# Reading a Nanobody Interface on a DUF1844 Protein

Let's begin with the surface our nanobody covers. It is mostly helical, with nonpolar patches lying among acidic and other polar side chains, and it belongs to a DUF1844 domain-containing protein from Actinomycetota. None of these binders has been made or tested; every structure and binding effect is a prediction.

Here is the target: MSDDFLGDELDGSGHADGDSTALSEAQAALDDARRRIAEAPAQVVVVNHVMGLYELAAIHLSSTPPKLTEASLAIDAMAAIVERLGERLGEHTETMRDALGNIQMVFVALQSKQG

And here is the starting nanobody: QVQLVESGGGLVQPGGSLRLSCVASGFLALLNPFYPTGWFRQAPGKEREGLSRIGGGSDGSTSYSDSVKGRFTISRDNAKNTVYLQMNSLKPEDTAVYYCARSGPFFRYGGDPAYWGQGTQVTVSS

Folding the sequences together gives this model.
């Protein structure tokens, strides 16, 4: 899996897009993203969006000072999806539950310090 | 400051070993257990090359480029927010700046890594 890091999965695409127009390059990237989404199992796509909510929460909790109200919205959205879908997240279920638990613990710890 | 920081580079003789560390700070530390992280290198005048990847979550699957398979080992220590690259049997061809990089939320769709370190120099010479 030598060159499979995110850049390697798209390796060569930037050079293959040697057309000079920024709009043309943006449209090609959008089309490629759409194809990748259409070909991926929905479960994988949903997990990626759930991890987007995790990252949003992490960003707000790591702010100076922490933005607890903003983070709580992201955490609540993540929790809603993870808890509703449960085992429908398949092989990713435990990872999503672990991530949710982790960010909830960080939230509580930061909330108690702001008291 | 939010960043990935590489360390552990240096000068080593052929056949030697080094262990690189990639330490995450800020919100990136919270991503460490759940996001894929990889190692890359760039030698002078060459394109950047992907070397190894460790997956997020309980799976923790690893993969390696053919150029380093069997010699390099990637690992993760979530308690220290650190990803490691153990490099054994080093060759002059391994001389490069080594970077760690981490995916963003769309890592399963492909795309460039979202977060990069500044790099650490590894020089293999007698």
């Amino acid at each position: 899996m030598s060159d499979d890091f995110l850049g390697d999965e798209l390796d060569g695409s930037g050079h293959a897009d040697g057309d000079s127009t920024a709009l043309s390059e943006a449209q090609a990237a959008l089309d490629d993203a759409r194809r990748r989404i259409a070909e991926a199992p929905a479960q994988v796509v949903v997990v990626n969006h759930v991890m987007g909510l995790y990252e949003l929460a992490a960003i707000h909790l790591s702010s100076t000072p922490p933005k607890l109200t903003e983070a709580s919205l992201a955490i609540d959205a993540m929790a809603a999806i993870v808890e509703r879908l449960g085992e429908r997240l398949g092989e990713h279920t435990e990872t999503m539950r672990d991530a949710l638990g982790n960010i909830q613990m960080v939230f509580v710890a930061l909330q108690s310090k702001q008291g | 400051q939010v960043q990935l920081v590489e360390s552990g580079g240096g000068l080593v003789q052929p056949g030697g070993s080094l262990r690189l560390s990639c330490v995450a700070s800020g919100f990136l530390a919270l991503l460490n257990p759940f996001y894929p992280t990889g190692w890359f290198r760039q030698a002078p005048g060459k394109e950047r090359e992907g070397l190894s990847r460790i997956g997020g979550g309980s799976d923790g699957s690893t993969s390696y480029s053919d150029s380093v398979k069997g010699r390099f080992t990637i690992s993760r220590d979530n308690a220290k927010n650190t990803v490691y690259l153990q490099m054994n049997s080093l060759k002059p061809e391994d001389t490069a700046v080594y970077y760690c990089a981490r995916s963003g939320p769309f890592f399963r769709y492909g795309g460039d890594p979202a977060y990069w370190g500044q790099g650490t120099q590894v020089t293999v010479s007698s």

Numbering runs sequentially along each chain, without an antibody scheme. Mutations are always in the binder, within its three binding loops, CDR1 to CDR3. We compare each variant with the working design, the best so far.

## Trial 1: Tyr109 to Arg

In CDR3, Tyr109 rests against target Ile37, Val45 and Asn48 and makes a backbone hydrogen bond with target Arg36. With arginine here, the nanobody is predicted to bind worse. It cannot be placed reliably, perhaps because a charge suits this largely nonpolar patch poorly.

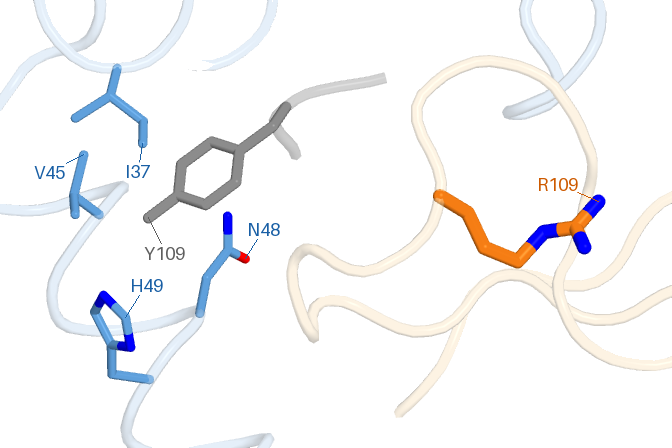
Tyr109 to Arg on the earlier pose, with the old side chain gray, the new orange, and target Ile37, Val45 and Asn48 blue. Only one of the repeated predictions is pictured each time, with dashes for its possible hydrogen bonds; the text counts only contacts that most of the models share.

## Trial 2: Phe34 to Arg, Tyr35 to Arg, Phe106 to Trp

In CDR1, Phe34 touches target Tyr54, Asp98, Ala99 and Asn102, while Tyr35 hydrogen-bonds to target Glu55 and the Met51 backbone. In CDR3, Phe106 grazes target Asn48. The predicted effect of changing all three is negative. No dependable pose emerges; losing two rings may matter, but we cannot separate the mutations.

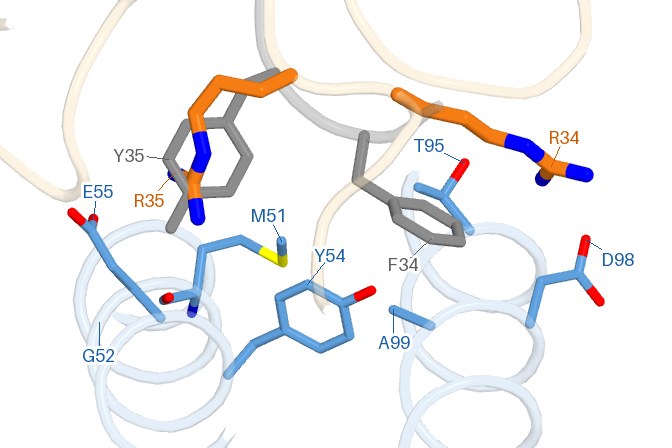
Phe34 to Arg and Tyr35 to Arg on the earlier pose, near target Met51, Tyr54, Glu55 and Asp98.

## Trial 3: Leu31 to Val

Leu31, in CDR1, leans on target Tyr54 and Glu55. The valine variant ranks lower. Its placement is uncertain, but valine is shorter and may fail to reach those neighbors.

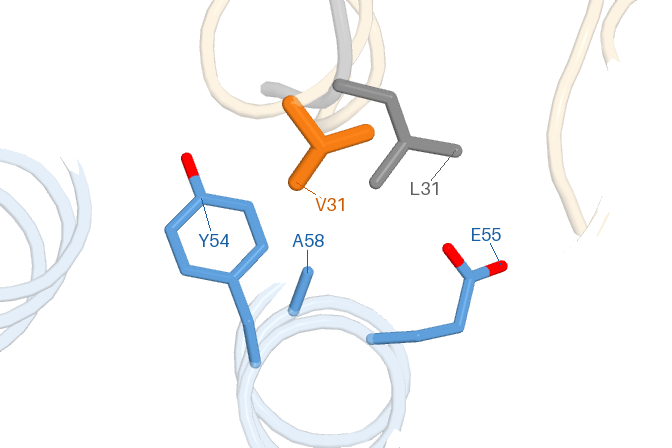
Leu31 to Val, beside target Tyr54, Glu55 and Ala58.

## Trial 4: Tyr115 to Arg

Tyr115, in CDR3, lies against target Glu55 and hydrogen-bonds to it. Arginine is predicted to be damaging. The pose is unresolved, and an opposite charge apparently cannot replace the ring and hydroxyl.

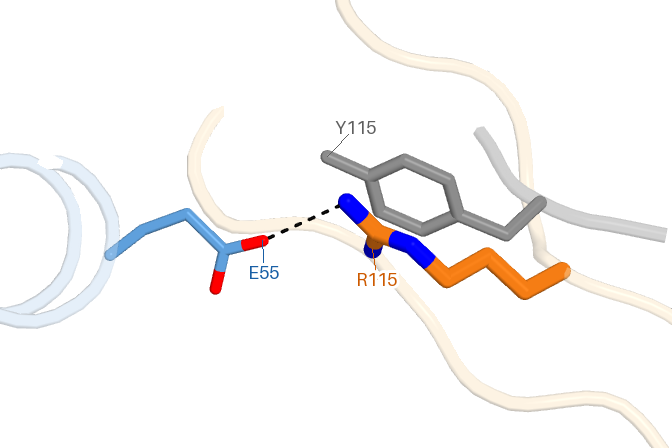
Tyr115 to Arg, beside target Glu55.

## Trial 5: Phe34 to Thr

Now Phe34 changes alone, where it spans target Tyr54 and the helix carrying Ala99. By the model, this variant is less likely to bind. We have no trustworthy contacts, though threonine is probably too small to bridge that space.

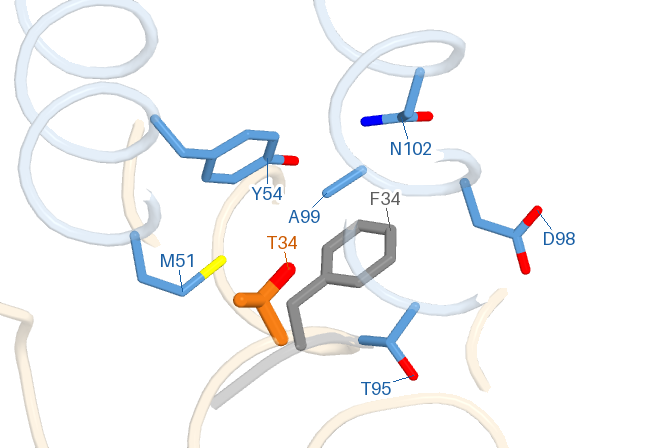
Phe34 to Thr on the earlier pose, near target Tyr54, Asp98, Ala99 and Asn102.

## Trial 6: Pro36 to Val

Pro36, in CDR1, makes no lasting contact with the target. The valine variant is predicted to bind worse, so we still hold the starting design. No clear pose explains this; proline's rigid backbone may help position the preceding aromatic residues.

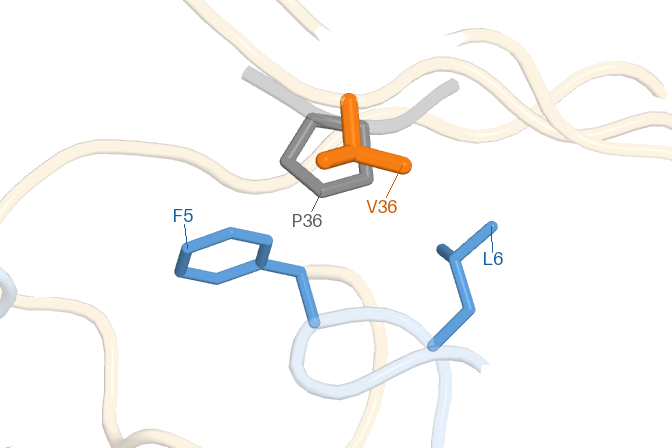
Pro36 to Val, with target Phe5 and Leu6.

## Trial 7: Gly55 to Arg

Over in CDR2, Gly55 has no consistent target partner. Arginine is predicted to be advantageous and enters the working design. It forms a salt bridge with target Glu91 as the pose shifts, and binder Phe27 loses its backbone hydrogen bond with target Ser62. The new charge pair plausibly outweighs that loss.

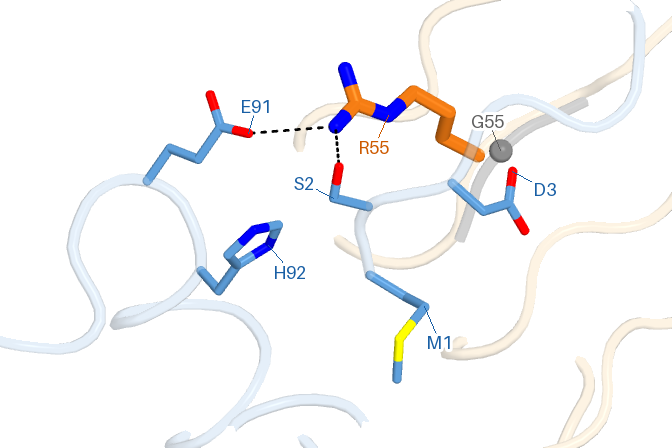
Gly55 to Arg, with target Asp3, Glu91 and His92.

## Trial 8: Pro36 to Tyr

Pro36, still without a steady partner, now becomes a large aromatic residue. The predicted effect is strongly negative. The binder finds no convincing placement, and again we can only suspect a change in loop shape.

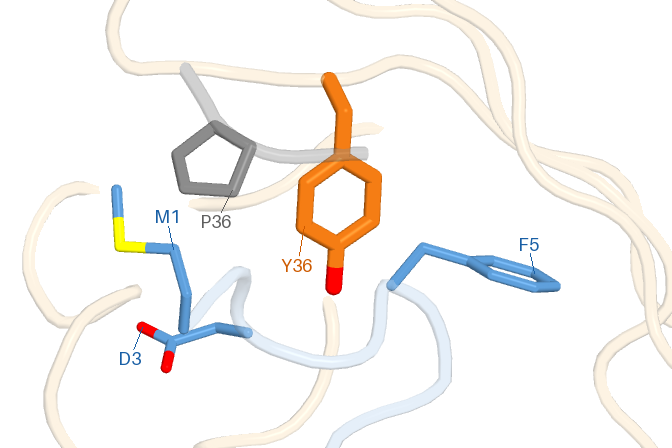
Pro36 to Tyr, with target Met1, Asp3 and Phe5.

## Trial 9: Arg108 to Gly

In CDR3, Arg108 touches target Met51 and Asn48, hydrogen-bonding to the latter. Glycine is predicted to be tolerated, ranking about level, and the working design stays unchanged. The pose shifts and glycine holds no contact, which suggests that the arginine's interactions are dispensable.

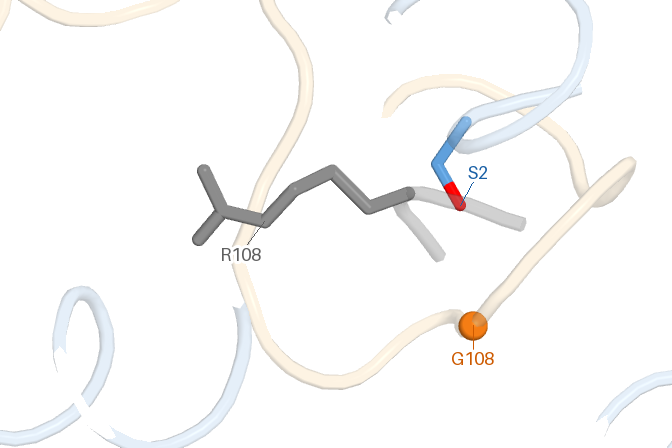
Arg108 to Gly, with the old binder on the new pose and target Ser2.

## Trial 10: Gly26 to Leu, Leu30 to Asn, Gly56 to Tyr

In CDR1, Gly26 brushes target Ser62, while Leu30 meets target Ala58 and makes a backbone hydrogen bond with target Tyr54. Gly56, in CDR2, has no regular partner. This variant ranks far lower. Its pose is unclear; lost nonpolar contact or crowding at either glycine site could be responsible.

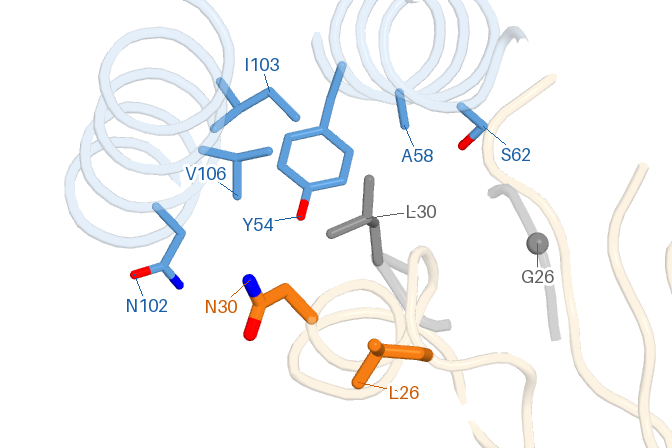
Leu30 to Asn and Gly26 to Leu, near target Tyr54, Ala58 and Ser62.

## Trial 11: Tyr115 to Lys

We return to Tyr115 and its hydrogen bond with target Glu55. With lysine, the nanobody is predicted to bind worse. As with arginine, no reliable pose appears, so a flexible positive side chain seems a poor substitute here.

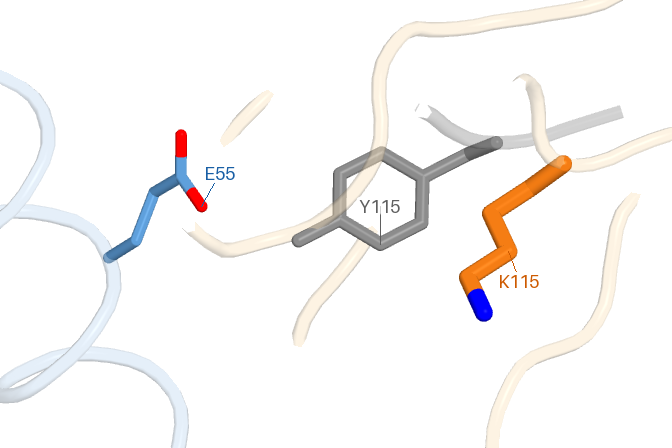
Tyr115 to Lys, beside target Glu55.

## Trial 12: Phe34 to Tyr

This mutation adds a hydroxyl to the ring touching target Tyr54, Asp98, Ala99 and Asn102. The predicted effect is positive, and we carry it forward. Tyr34 hydrogen-bonds to target Asp98 and trades target Asn102 for Met51 and Thr95. Keeping the ring while adding a polar anchor probably helps, although the pose also shifts and binder Phe27 regains its backbone bond.

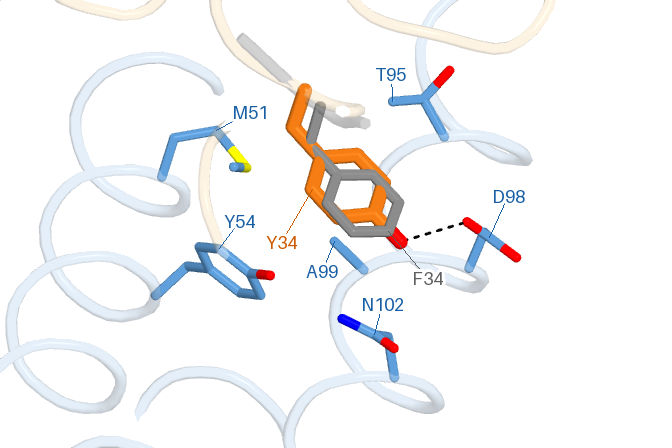
Phe34 to Tyr, among target Met51, Tyr54, Thr95 and Asp98.

## Trial 13: Pro113 to Tyr

Pro113, in CDR3, sits against target Leu6. The tyrosine variant ranks higher and becomes the working design. Yet the new ring only skims target Phe5, which hardly explains the gain. The benefit may be indirect, since the shifted pose restores packing between binder Arg108 and target Asn48.

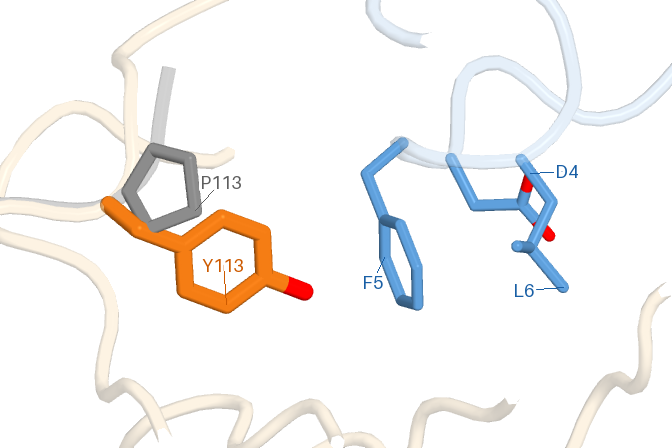
Pro113 to Tyr, near target Asp4, Phe5 and Leu6.

## Trial 14: Tyr34 to Phe

In this new background, Tyr34 gives up the hydroxyl that can bond to target Asp98. By the model, the variant is less likely to bind, so tyrosine stays. Phenylalanine resumes its earlier contacts without that bond, and CDR3 contacts rearrange. This supports a role for the hydroxyl.

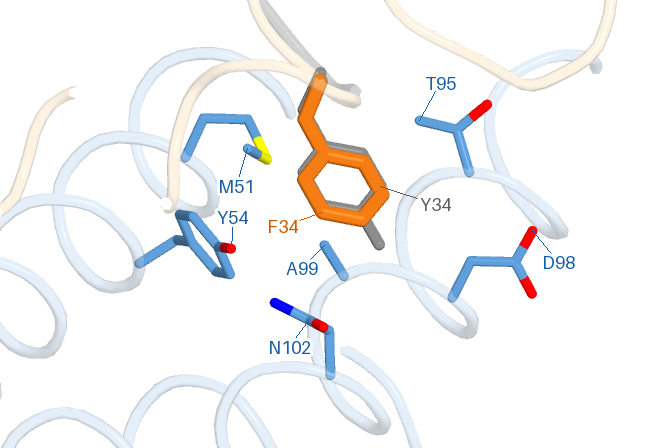
Tyr34 to Phe, among target Tyr54, Asp98, Ala99 and Asn102.

## Trial 15: Leu30 to Ser

Leu30, with its contacts to target Ala58 and Tyr54, now changes alone. Serine is predicted to be severely damaging. The pose becomes uncertain. Serine could still make a backbone bond, so the likelier loss is leucine's nonpolar bulk.

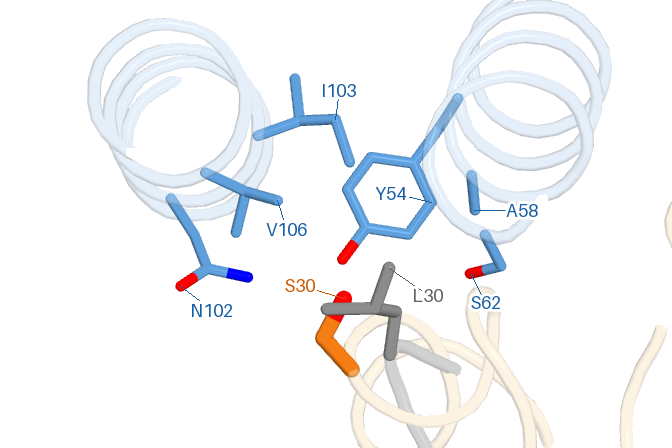
Leu30 to Ser on the earlier pose, near target Tyr54, Ala58 and Val106.

## Trial 16: Tyr35 to Ala

Tyr35 presses against target Met51 and Glu55 and hydrogen-bonds with both. The alanine variant is predicted to bind far worse. It has no settled placement, possibly because a gap opens. Ring and hydroxyl vanish together, so this trial cannot distinguish their roles.

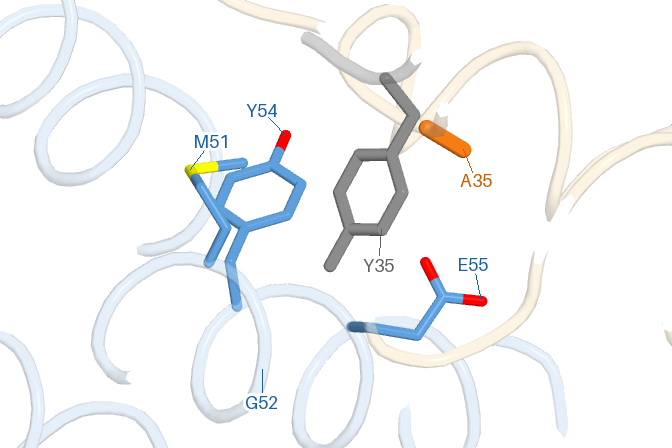
Tyr35 to Ala, beside target Met51, Gly52, Tyr54 and Glu55.

## Trial 17: Phe27 to Tyr, Tyr34 to Phe, Tyr113 to Thr

In CDR1, Phe27 covers target Glu55, Ala58 and Ile59, and Tyr34 bonds to target Asp98. Tyr113 lightly touches target Phe5. The combination ranks far lower and is set aside. No pose is credible. Tyr34 to Phe was unfavorable alone, and the larger drop suggests a further cost from one or both companions.

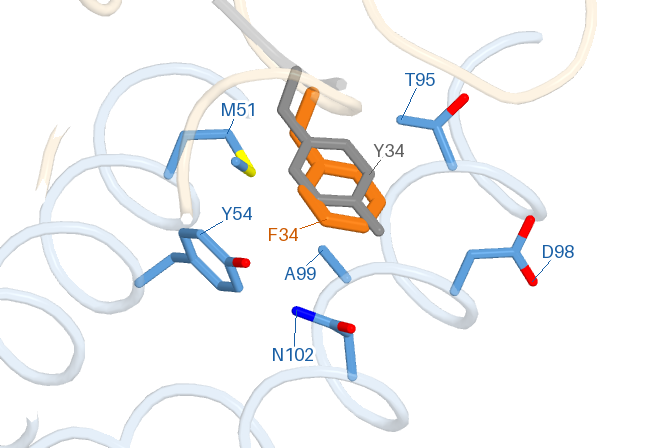
Tyr34 to Phe, near target Met51, Tyr54 and Asp98.

## Trial 18: Tyr35 to Phe, Pro105 to Ser, Arg108 to Pro

Tyr35 hydrogen-bonds with target Met51 and Glu55. In CDR3, Pro105 meets target Gly52 and Glu55, and Arg108 lies along target Val44, Val47 and Asn48. Together the mutations are predicted to be advantageous, and we keep all three.

Phe35 now rests on target Met51 and Tyr54, Ser105 grazes target Asn48, and Pro108 meets target Glu9. In the shifted pose, binder Phe106 gains contact with target Val47 and Met51, plus a backbone hydrogen bond with target Asn48. That repacking may explain the gain, but no single mutation can take the credit.

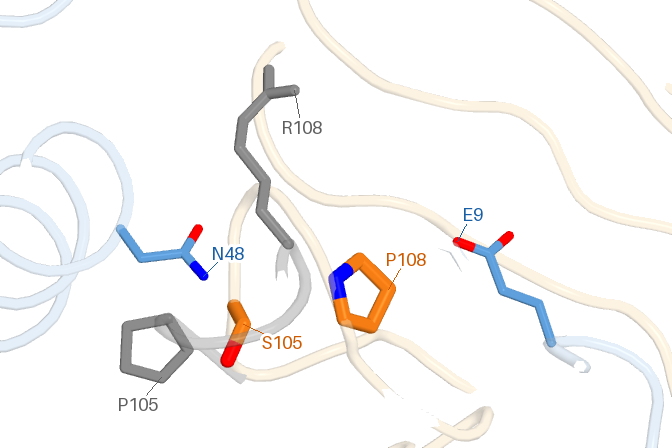
Arg108 to Pro and Pro105 to Ser, with the old binder on the new pose, near target Glu9 and Asn48.

## What this target wants

That variant is our best overall. It ranks far higher than the start, and its interface is predicted with confidence.

Here is its sequence: QVQLVESGGGLVQPGGSLRLSCVASGFLALLNPYFPTGWFRQAPGKEREGLSRIRGGSDGSTSYSDSVKGRFTISRDNAKNTVYLQMNSLKPEDTAVYYCARSGSFFPYGGDYAYWGQGTQVTVSS

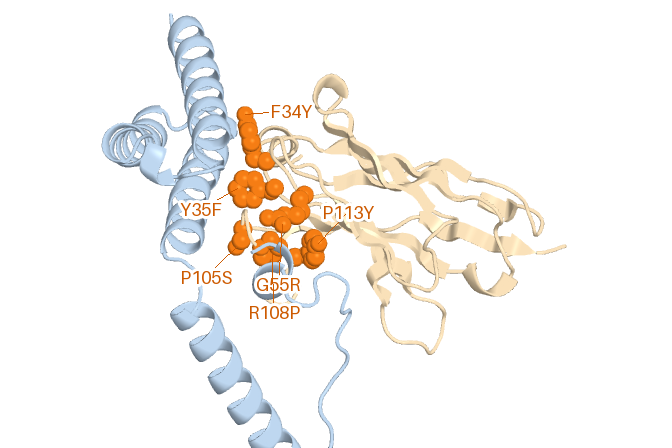
The final complex, with the target pale blue, the binder pale orange and side chains changed from the start as orange spheres.

The predictions favor a nonpolar CDR1 face along the target helix from Met51 to Ser62, built from binder Phe27, Leu30, Leu31 and aromatic rings at 34 and 35. Position 34 does best with tyrosine, which reaches target Asp98. Position 35 can spare its hydroxyl, at least alongside Ser105 and Pro108.

In CDR2, they favor arginine at 55, although it finally lies against target Leu6, while binder Arg53 makes a salt bridge with target Glu9. In CDR3, Phe106 and Phe107 cover the patch around target Val47, and tyrosines are preferred at binder positions 109, 113 and 115.

What should we avoid? The predictions disfavor shrinking the CDR1 leucines, removing the rings at 34 or 35, and replacing Pro36. They also disfavor positive charge at binder positions 109 and 115, even though the latter faces a glutamate.